Nanobody designs against an RNase H type-1 domain: side-chain replacements at a greasy strand with a charged rim

The site poses a mixed chemical problem. Its floor is greasy: the target strands present Phe24, Phe33 and Phe37, and neighboring helices add Ala47, Leu50, Phe55 and Leu58. Around that floor lie charged and polar groups, among them Glu54 on a helix, Lys34 on a strand and Asp38 and Asp125 in loops. A binder has to fill the greasy part with side chains of the right size while giving the charges on the rim suitable partners.

The target is an RNase H type-1 domain-containing protein from an unclassified member of candidate division Zixibacteria. Domains of this family typically cut the RNA strand of RNA–DNA hybrids.

Target sequence: MECFFGSYERDGLGVDSKKMLVCFSIPKAGIAFKAPFDGEKMHTEYASLLTLLEFIELNQKLFKGKDLKIFGDNMELVKQINITRTCRYEFSELLKKALDYKQKYNFSLGWIPSDRNPSTTQLFD

The binder is a nanobody, a single antibody domain that binds mainly through three variable loops, CDR1, CDR2 and CDR3. Residues are numbered sequentially along each chain.

Starting nanobody sequence: QVQLVETGGGLVQPGGSLKLSCAASGSDSIIIGMGWYRQAPGKQRELVATMLRRFPPHSEDSVKGRFTISRDNAKNTVYLQMNSLKPEDTAVYYCNAADVGRYSQEYWGQGTQVTVSS

The two are predicted to dock like this:
């Protein structure tokens, strides 16, 4: 099951970049999620991933017997989870939760280009 | 089927307070976010506030500092505490699940009327 997450800036003119959207998508299940979020882009990227993982946890019947393949377009976030296992102290609890989920569900996390991330580019059908 | 029931509306004077409640019920309700929307006569429905299950609440600029969303995760219930009410807050208030996909957009309730006037 391929799942995608990302963040989107709501205004496009926001110099403070705190008006964001948490985004995730599971195209084969017909699921798309977008919600307002107050935070910097990196904070929103963590929030999007963790919101997707919580959705998976609460809906385990949809994912039973399937490999979880999660993709995002923020290389720094992907490296923090897959390689360094470290981040700025402001995000340390969010990183810890993401790592706990990765151990529990054994999901893969990969990077994709932003123009190929359906969580931020795909409209609802 | 998910049902959304909004309660707590009414008539208040400017500067007054109200607390709205929204309960989600149904055998297949899977809700990771809930929020409040409002629609004034002749206007489009607009977002007021949202709350993801595990993250701090979000309030739109027009109500920030005056309205507070909160959540009881055990009951799938969300609240909107409205303080310092103004006549421009007059609207029908709706709750909705912020779960996206075609499914969440089909579960609008009847709403609850809030009227702020002298």

Everything here, structures and outcomes alike, was computed by a model that judges interfaces; nothing was measured. In the starting model, the binder's Ile32 (CDR1), Leu52 and Phe55 (both CDR2) covered the greasy floor, while Arg53 and Arg54 (CDR2) paired with the target's Glu54. Each design below was compared with the best design so far.

1. The first replacement was isoleucine 32 to histidine, in CDR1. The isoleucine had nestled among the target's Phe24, Phe33, Thr51 and Phe55. The change was predicted to be harmful, and isoleucine was kept. The histidine still met Phe33, Thr51 and Phe55 but lost Phe24. Elsewhere, the binder's Ser104 gained contact with Lys34, while Arg53 let go of Leu58. A likely reason is that histidine is more polar than isoleucine and suits a greasy pocket less well.

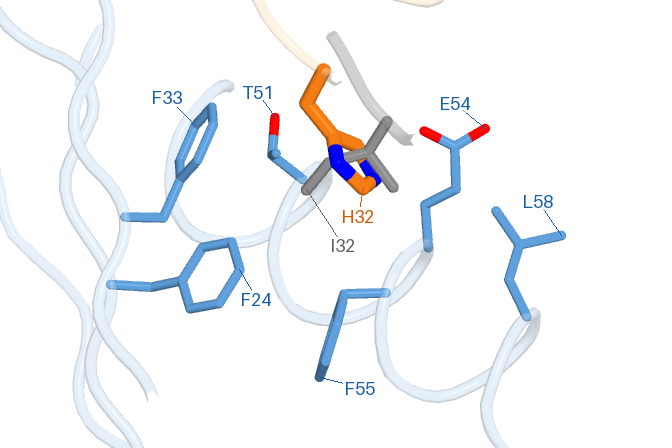
Close-up of isoleucine 32 to histidine, with the old side chain in gray, the new one in orange and the target's Phe24, Phe33, Thr51, Glu54, Phe55 and Leu58 in blue. In every panel, a dashed line is a polar contact in that particular model; the text goes by what most predictions agree on, which may be fewer bonds.

2. The next design carried leucine 52 to tryptophan, in CDR2. The leucine had rested against Val22, Phe33 and Phe37 of the target's strands. Computed binding went down sharply, so leucine stayed. The model offered no trustworthy placement for the tryptophan, so its contacts can't be described. Tryptophan is greasy too, but much larger, and it may have been too big for the space leucine filled.

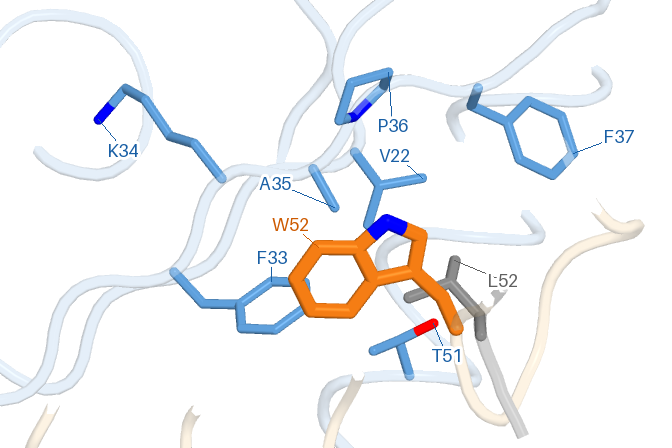
Close-up of leucine 52 to tryptophan, laid onto the earlier design's pose, with the target's Val22, Phe33, Lys34, Ala35, Pro36, Phe37 and Thr51.

3. Next came arginine 53 to asparagine, also in CDR2. The arginine had formed a salt bridge with the target's Glu54 and lain against Leu58. Predicted binding was weaker, and the arginine was retained. Again the new side chain had no dependable modelled position. Asparagine is shorter and uncharged, so it could not replace the salt bridge, which probably accounts for at least part of the loss.

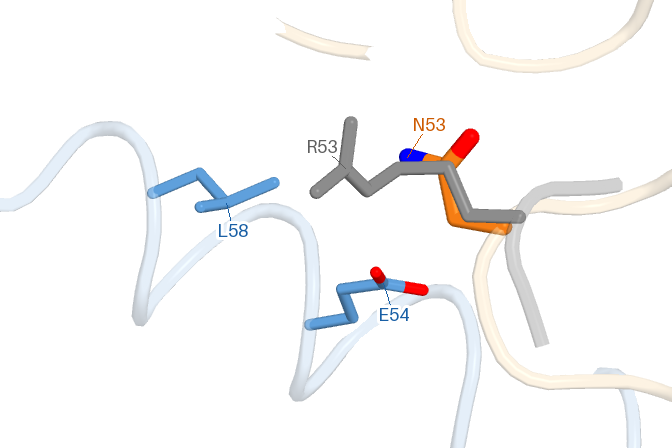
Close-up of arginine 53 to asparagine, with the target's Glu54 and Leu58.

4. Valine 100 to asparagine moved the test to CDR3. The valine had made only light contact with the target's Ile31 and Ala32. Even so, the replacement was expected to hurt badly, and it was dropped. The asparagine could not be placed with confidence. Its polarity may have been unwelcome beside greasy residues, though such slight starting contacts don't explain so large a drop.

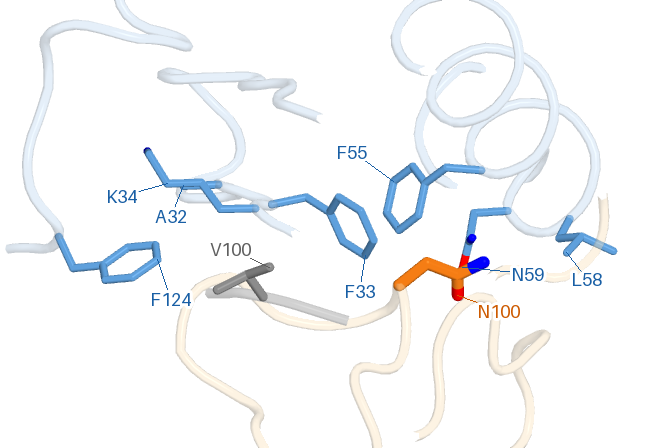
Close-up of valine 100 to asparagine, laid onto the earlier design's pose, with the target's Ala32, Phe33, Lys34, Phe55, Leu58, Asn59 and Phe124.

5. In the following design, arginine 54 to valine altered the second CDR2 arginine. It too had lain along the target's Glu54 and formed a salt bridge with it. Computed binding went down, and the arginine remained in the best design so far. The valine had no reliable position in the model. It carries no charge to answer the glutamate, which is the likeliest reason for the loss.

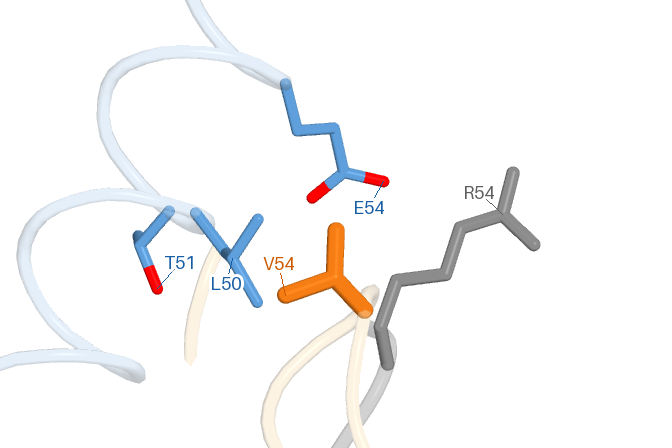
Close-up of arginine 54 to valine, with the target's Leu50, Thr51 and Glu54.

6. Arginine 102 to lysine was a milder change, because both side chains are positively charged. In CDR3, the arginine had brushed the target's Gly30 and Asp125. The replacement was nonetheless predicted to be harmful and was not carried forward. The lysine kept the light touch on Gly30 but not the one on Asp125. With contacts this faint on both sides, the model gives no firm explanation.

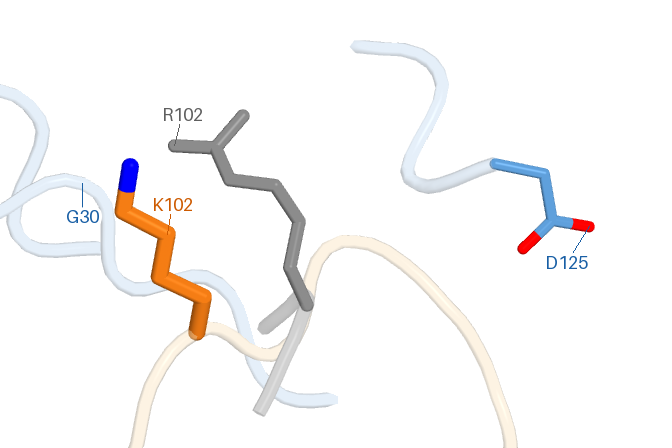
Close-up of arginine 102 to lysine, with the target's Gly30 and Asp125.

7. Proline 57 to serine changed a CDR2 residue that had no steady contact with the target. Predicted binding was stronger, and this became the best design so far. The serine sat against Phe37, and its backbone formed a hydrogen bond with the backbone of the target's Asp38. In CDR3, Val100 now reached Phe24 and Ser104 reached Phe33. In exchange, Ile32 lost Phe55 and the binder's Phe55 lost Leu94. Serine is smaller than proline, which may have let the loop sit closer to the strand.

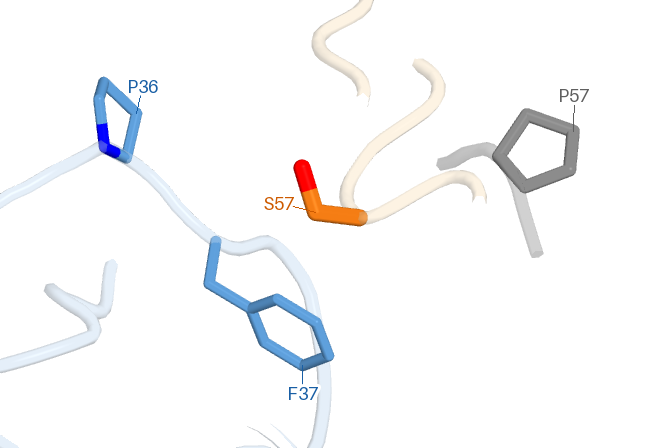
Close-up of proline 57 to serine, with the old binder laid onto the new pose and the target's Pro36 and Phe37.

8. With serine 57 in place, the next design had arginine 54 to tyrosine. The arginine was still paired with the target's Glu54 through both contact and a salt bridge. The change was expected to hurt, and by a large margin, so arginine was kept again. The tyrosine still lay against Glu54, and elsewhere Leu52 gained Val22 while Phe55 regained Leu94. Contact alone was apparently not enough: like the valine tried earlier, tyrosine lacks the positive charge.

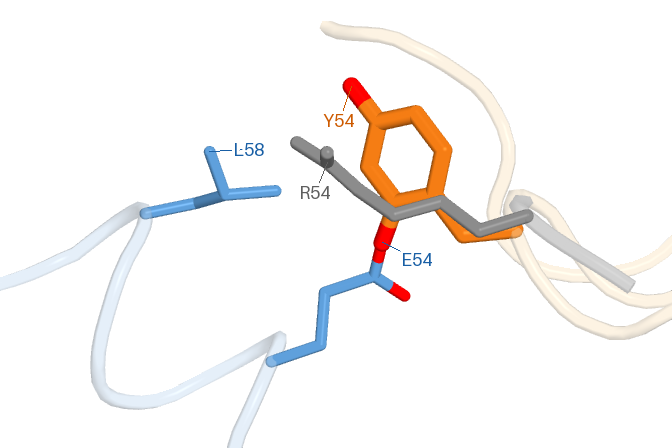
Close-up of arginine 54 to tyrosine, with the target's Glu54 and Leu58.

9. Phenylalanine 55 to leucine swapped one greasy CDR2 side chain for another. The phenylalanine had pressed against the target's Ala47. Computed binding hardly moved, so the replacement looked harmless but was not adopted. The leucine kept the contact with Ala47. Since both side chains are greasy, either one can plausibly serve here.

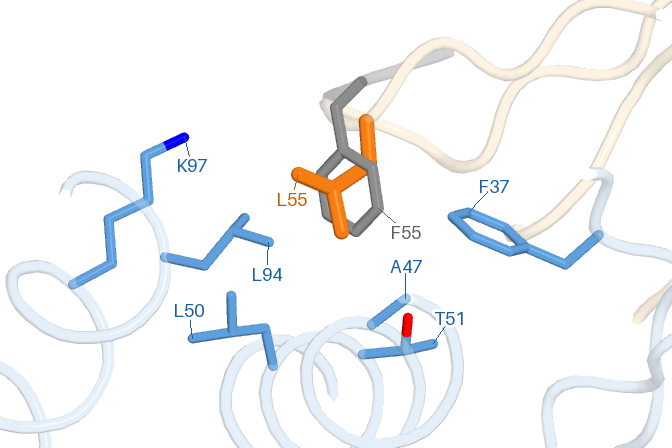
Close-up of phenylalanine 55 to leucine, with the target's Phe37, Ala47, Leu50, Thr51, Leu94 and Lys97.

10. The next replacement was serine 104 to glycine, in CDR3. The serine had touched the target's Phe33 and Lys34, and its side chain had formed a hydrogen bond to the backbone of Lys34. The change was predicted to be helpful, and glycine was carried forward. Yet the glycine made only faint contact with Ala32 and Phe33, and Arg53 lost Leu58. The listed contacts therefore don't explain the gain. Glycine's small size may have eased a tight spot, but that is a guess.

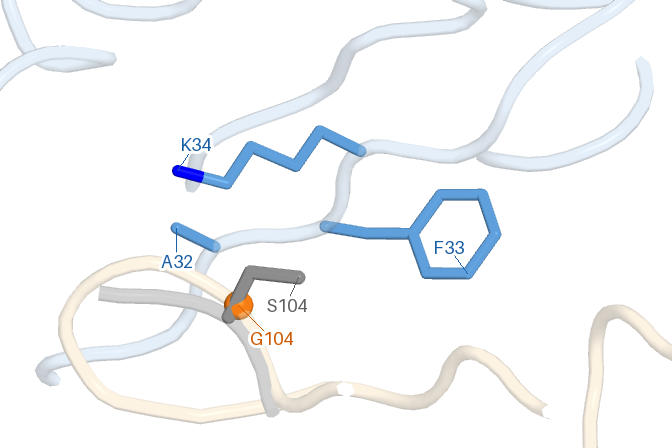
Close-up of serine 104 to glycine, with the target's Ala32, Phe33 and Lys34.

11. Alanine 98 to asparagine came next, at the start of CDR3. The alanine had sat against the target's Phe33 and Ala35. Computed binding went up, and asparagine joined the best design so far. It held on to Ala35 but gave up the contact with Phe33. No new contact accounts for the improvement, so its cause remains open.

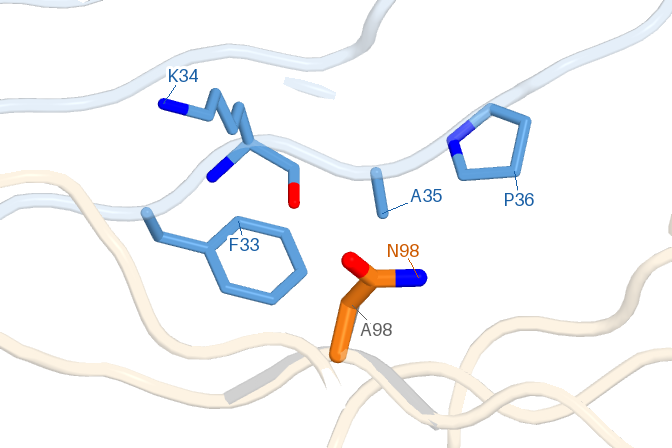
Close-up of alanine 98 to asparagine, with the target's Phe33, Lys34, Ala35 and Pro36.

12. Leucine 52 to lysine returned to the middle of CDR2, where the leucine now covered the target's Phe33 and Phe37. Predicted binding was much weaker, and leucine was kept. The lysine had no credible modelled placement. A positive charge is probably costly where leucine had been lying against two phenylalanines.

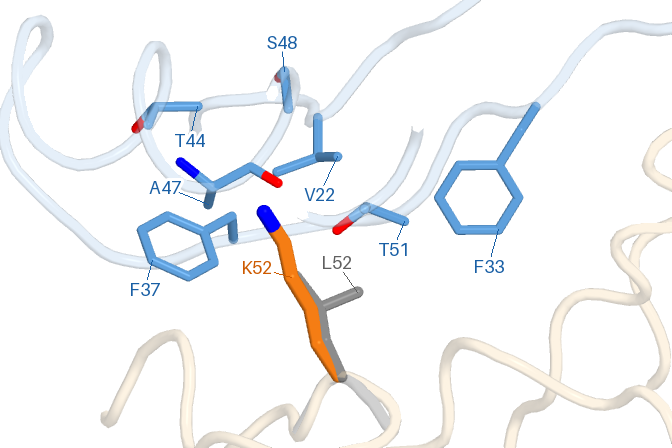
Close-up of leucine 52 to lysine, laid onto the earlier design's pose, with the target's Val22, Phe33, Phe37, Thr44, Ala47, Ser48 and Thr51.

13. Leucine 52 to histidine tested an aromatic but more polar side chain against the same two phenylalanines. It was predicted to be severely harmful and was set aside. The histidine kept Phe33 but not Phe37. Nearby, Leu47 lost Pro36, and Thr50 lost both its contact with Pro36 and its hydrogen bond to that residue's backbone. New contacts from Ile32 to Phe24, Arg53 to Leu58 and Phe55 to Thr51 did not make up for this. Histidine's polarity is the likely problem.

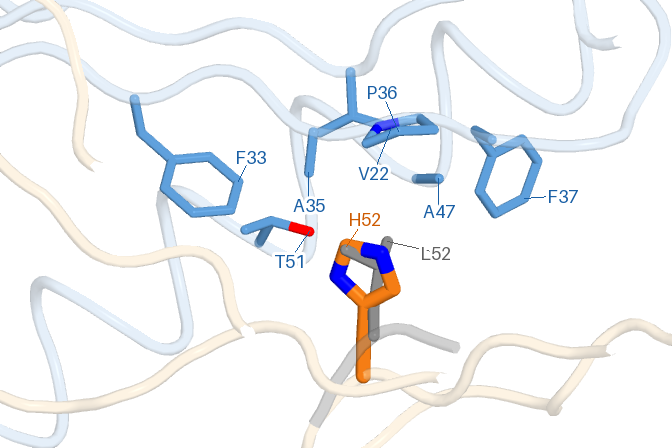
Close-up of leucine 52 to histidine, with the target's Val22, Phe33, Ala35, Pro36, Phe37, Ala47 and Thr51.

14. Leucine 52 to glutamine put a polar, uncharged side chain in the same place, over Phe33 and Phe37. Computed binding went down, plainly though less steeply than with lysine or histidine, and leucine stayed. The glutamine only grazed Phe33, Ala35, Pro36 and Thr51. The binder's Phe55 lost Phe37 and His43, while Ile32 gained Phe24, Tyr37 gained Pro36 and Arg53 gained Leu58. A polar side chain again seems a poor substitute for a greasy one here.

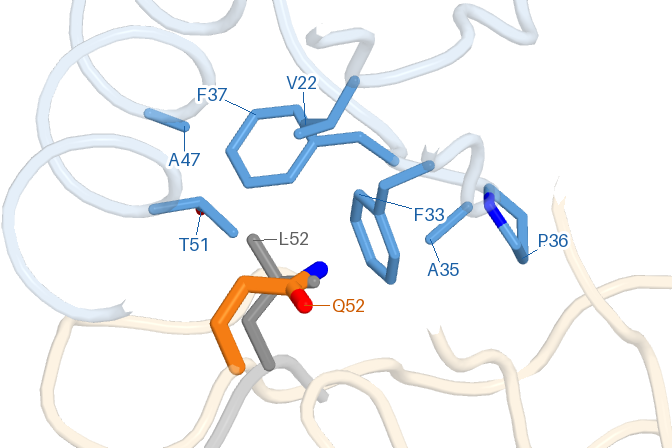
Close-up of leucine 52 to glutamine, with the target's Val22, Phe33, Ala35, Pro36, Phe37, Ala47 and Thr51.

15. Glycine 104 to threonine placed a bulkier residue where glycine had lightly met the target's Ala32 and Phe33. The change was expected to hurt greatly, and glycine was retained. The threonine actually made more contact, touching Ala32, Phe33 and Lys34, while Ile32 gained Phe24 and Arg53 gained Leu58. However, the neighboring Tyr103 lost its backbone hydrogen bond to Lys34. Threonine's extra bulk may have pushed the loop out of place.

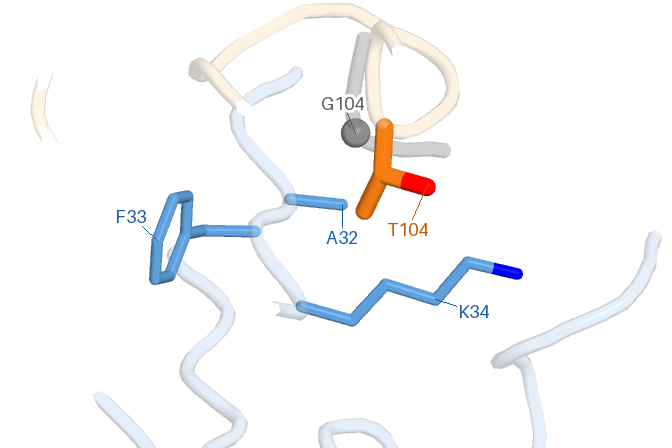
Close-up of glycine 104 to threonine, with the target's Ala32, Phe33 and Lys34.

The overall best design was the one reached with asparagine 98, which also carried serine 57 and glycine 104. Its predicted binding was far stronger than that of the starting nanobody, and its interface was modelled with confidence.

Final nanobody sequence: QVQLVETGGGLVQPGGSLKLSCAASGSDSIIIGMGWYRQAPGKQRELVATMLRRFPSHSEDSVKGRFTISRDNAKNTVYLQMNSLKPEDTAVYYCNANDVGRYGQEYWGQGTQVTVSS

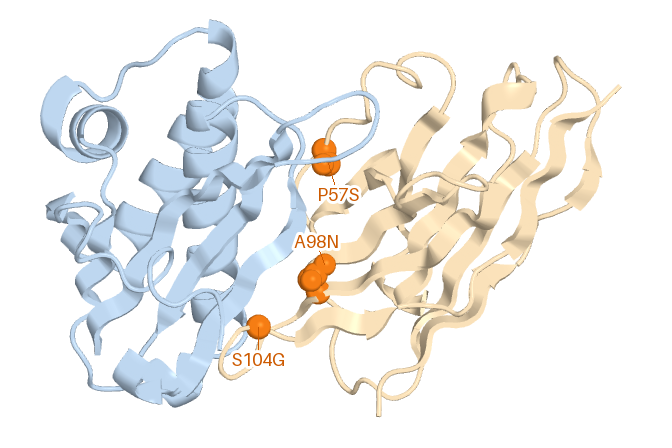
The whole final complex, with the target in pale blue, the binder in pale orange and the side chains that differ from the start as orange spheres.

What the predictions favor on this target is a greasy center flanked by positive charge. Position 52 of the binder should be leucine, facing Phe33 and Phe37: tryptophan, lysine, histidine and glutamine all lowered computed binding. Position 55 also wants a greasy side chain, and phenylalanine and leucine scored about alike. Isoleucine 32 and valine 100 are best kept greasy, although only one polar replacement was tried at each. Arginine 54 should keep its charge to pair with the target's Glu54, since both valine and tyrosine were predicted to weaken binding. The same probably holds for arginine 53, on the evidence of asparagine alone. Arginine 102 was favored over lysine for reasons the contacts don't show.

In CDR3, position 104 favored glycine over both serine and threonine, even though those two made more contact, so bulk is best avoided there. Serine 57 and asparagine 98 were each predicted to help when introduced alone, but only the serine brought new contacts that might explain it. The broader caution is that adding contacts did not reliably raise predicted binding. One possible weakness remains in the final model: the binder's Glu60 lies near the target's Asp38, and their like charges should repel.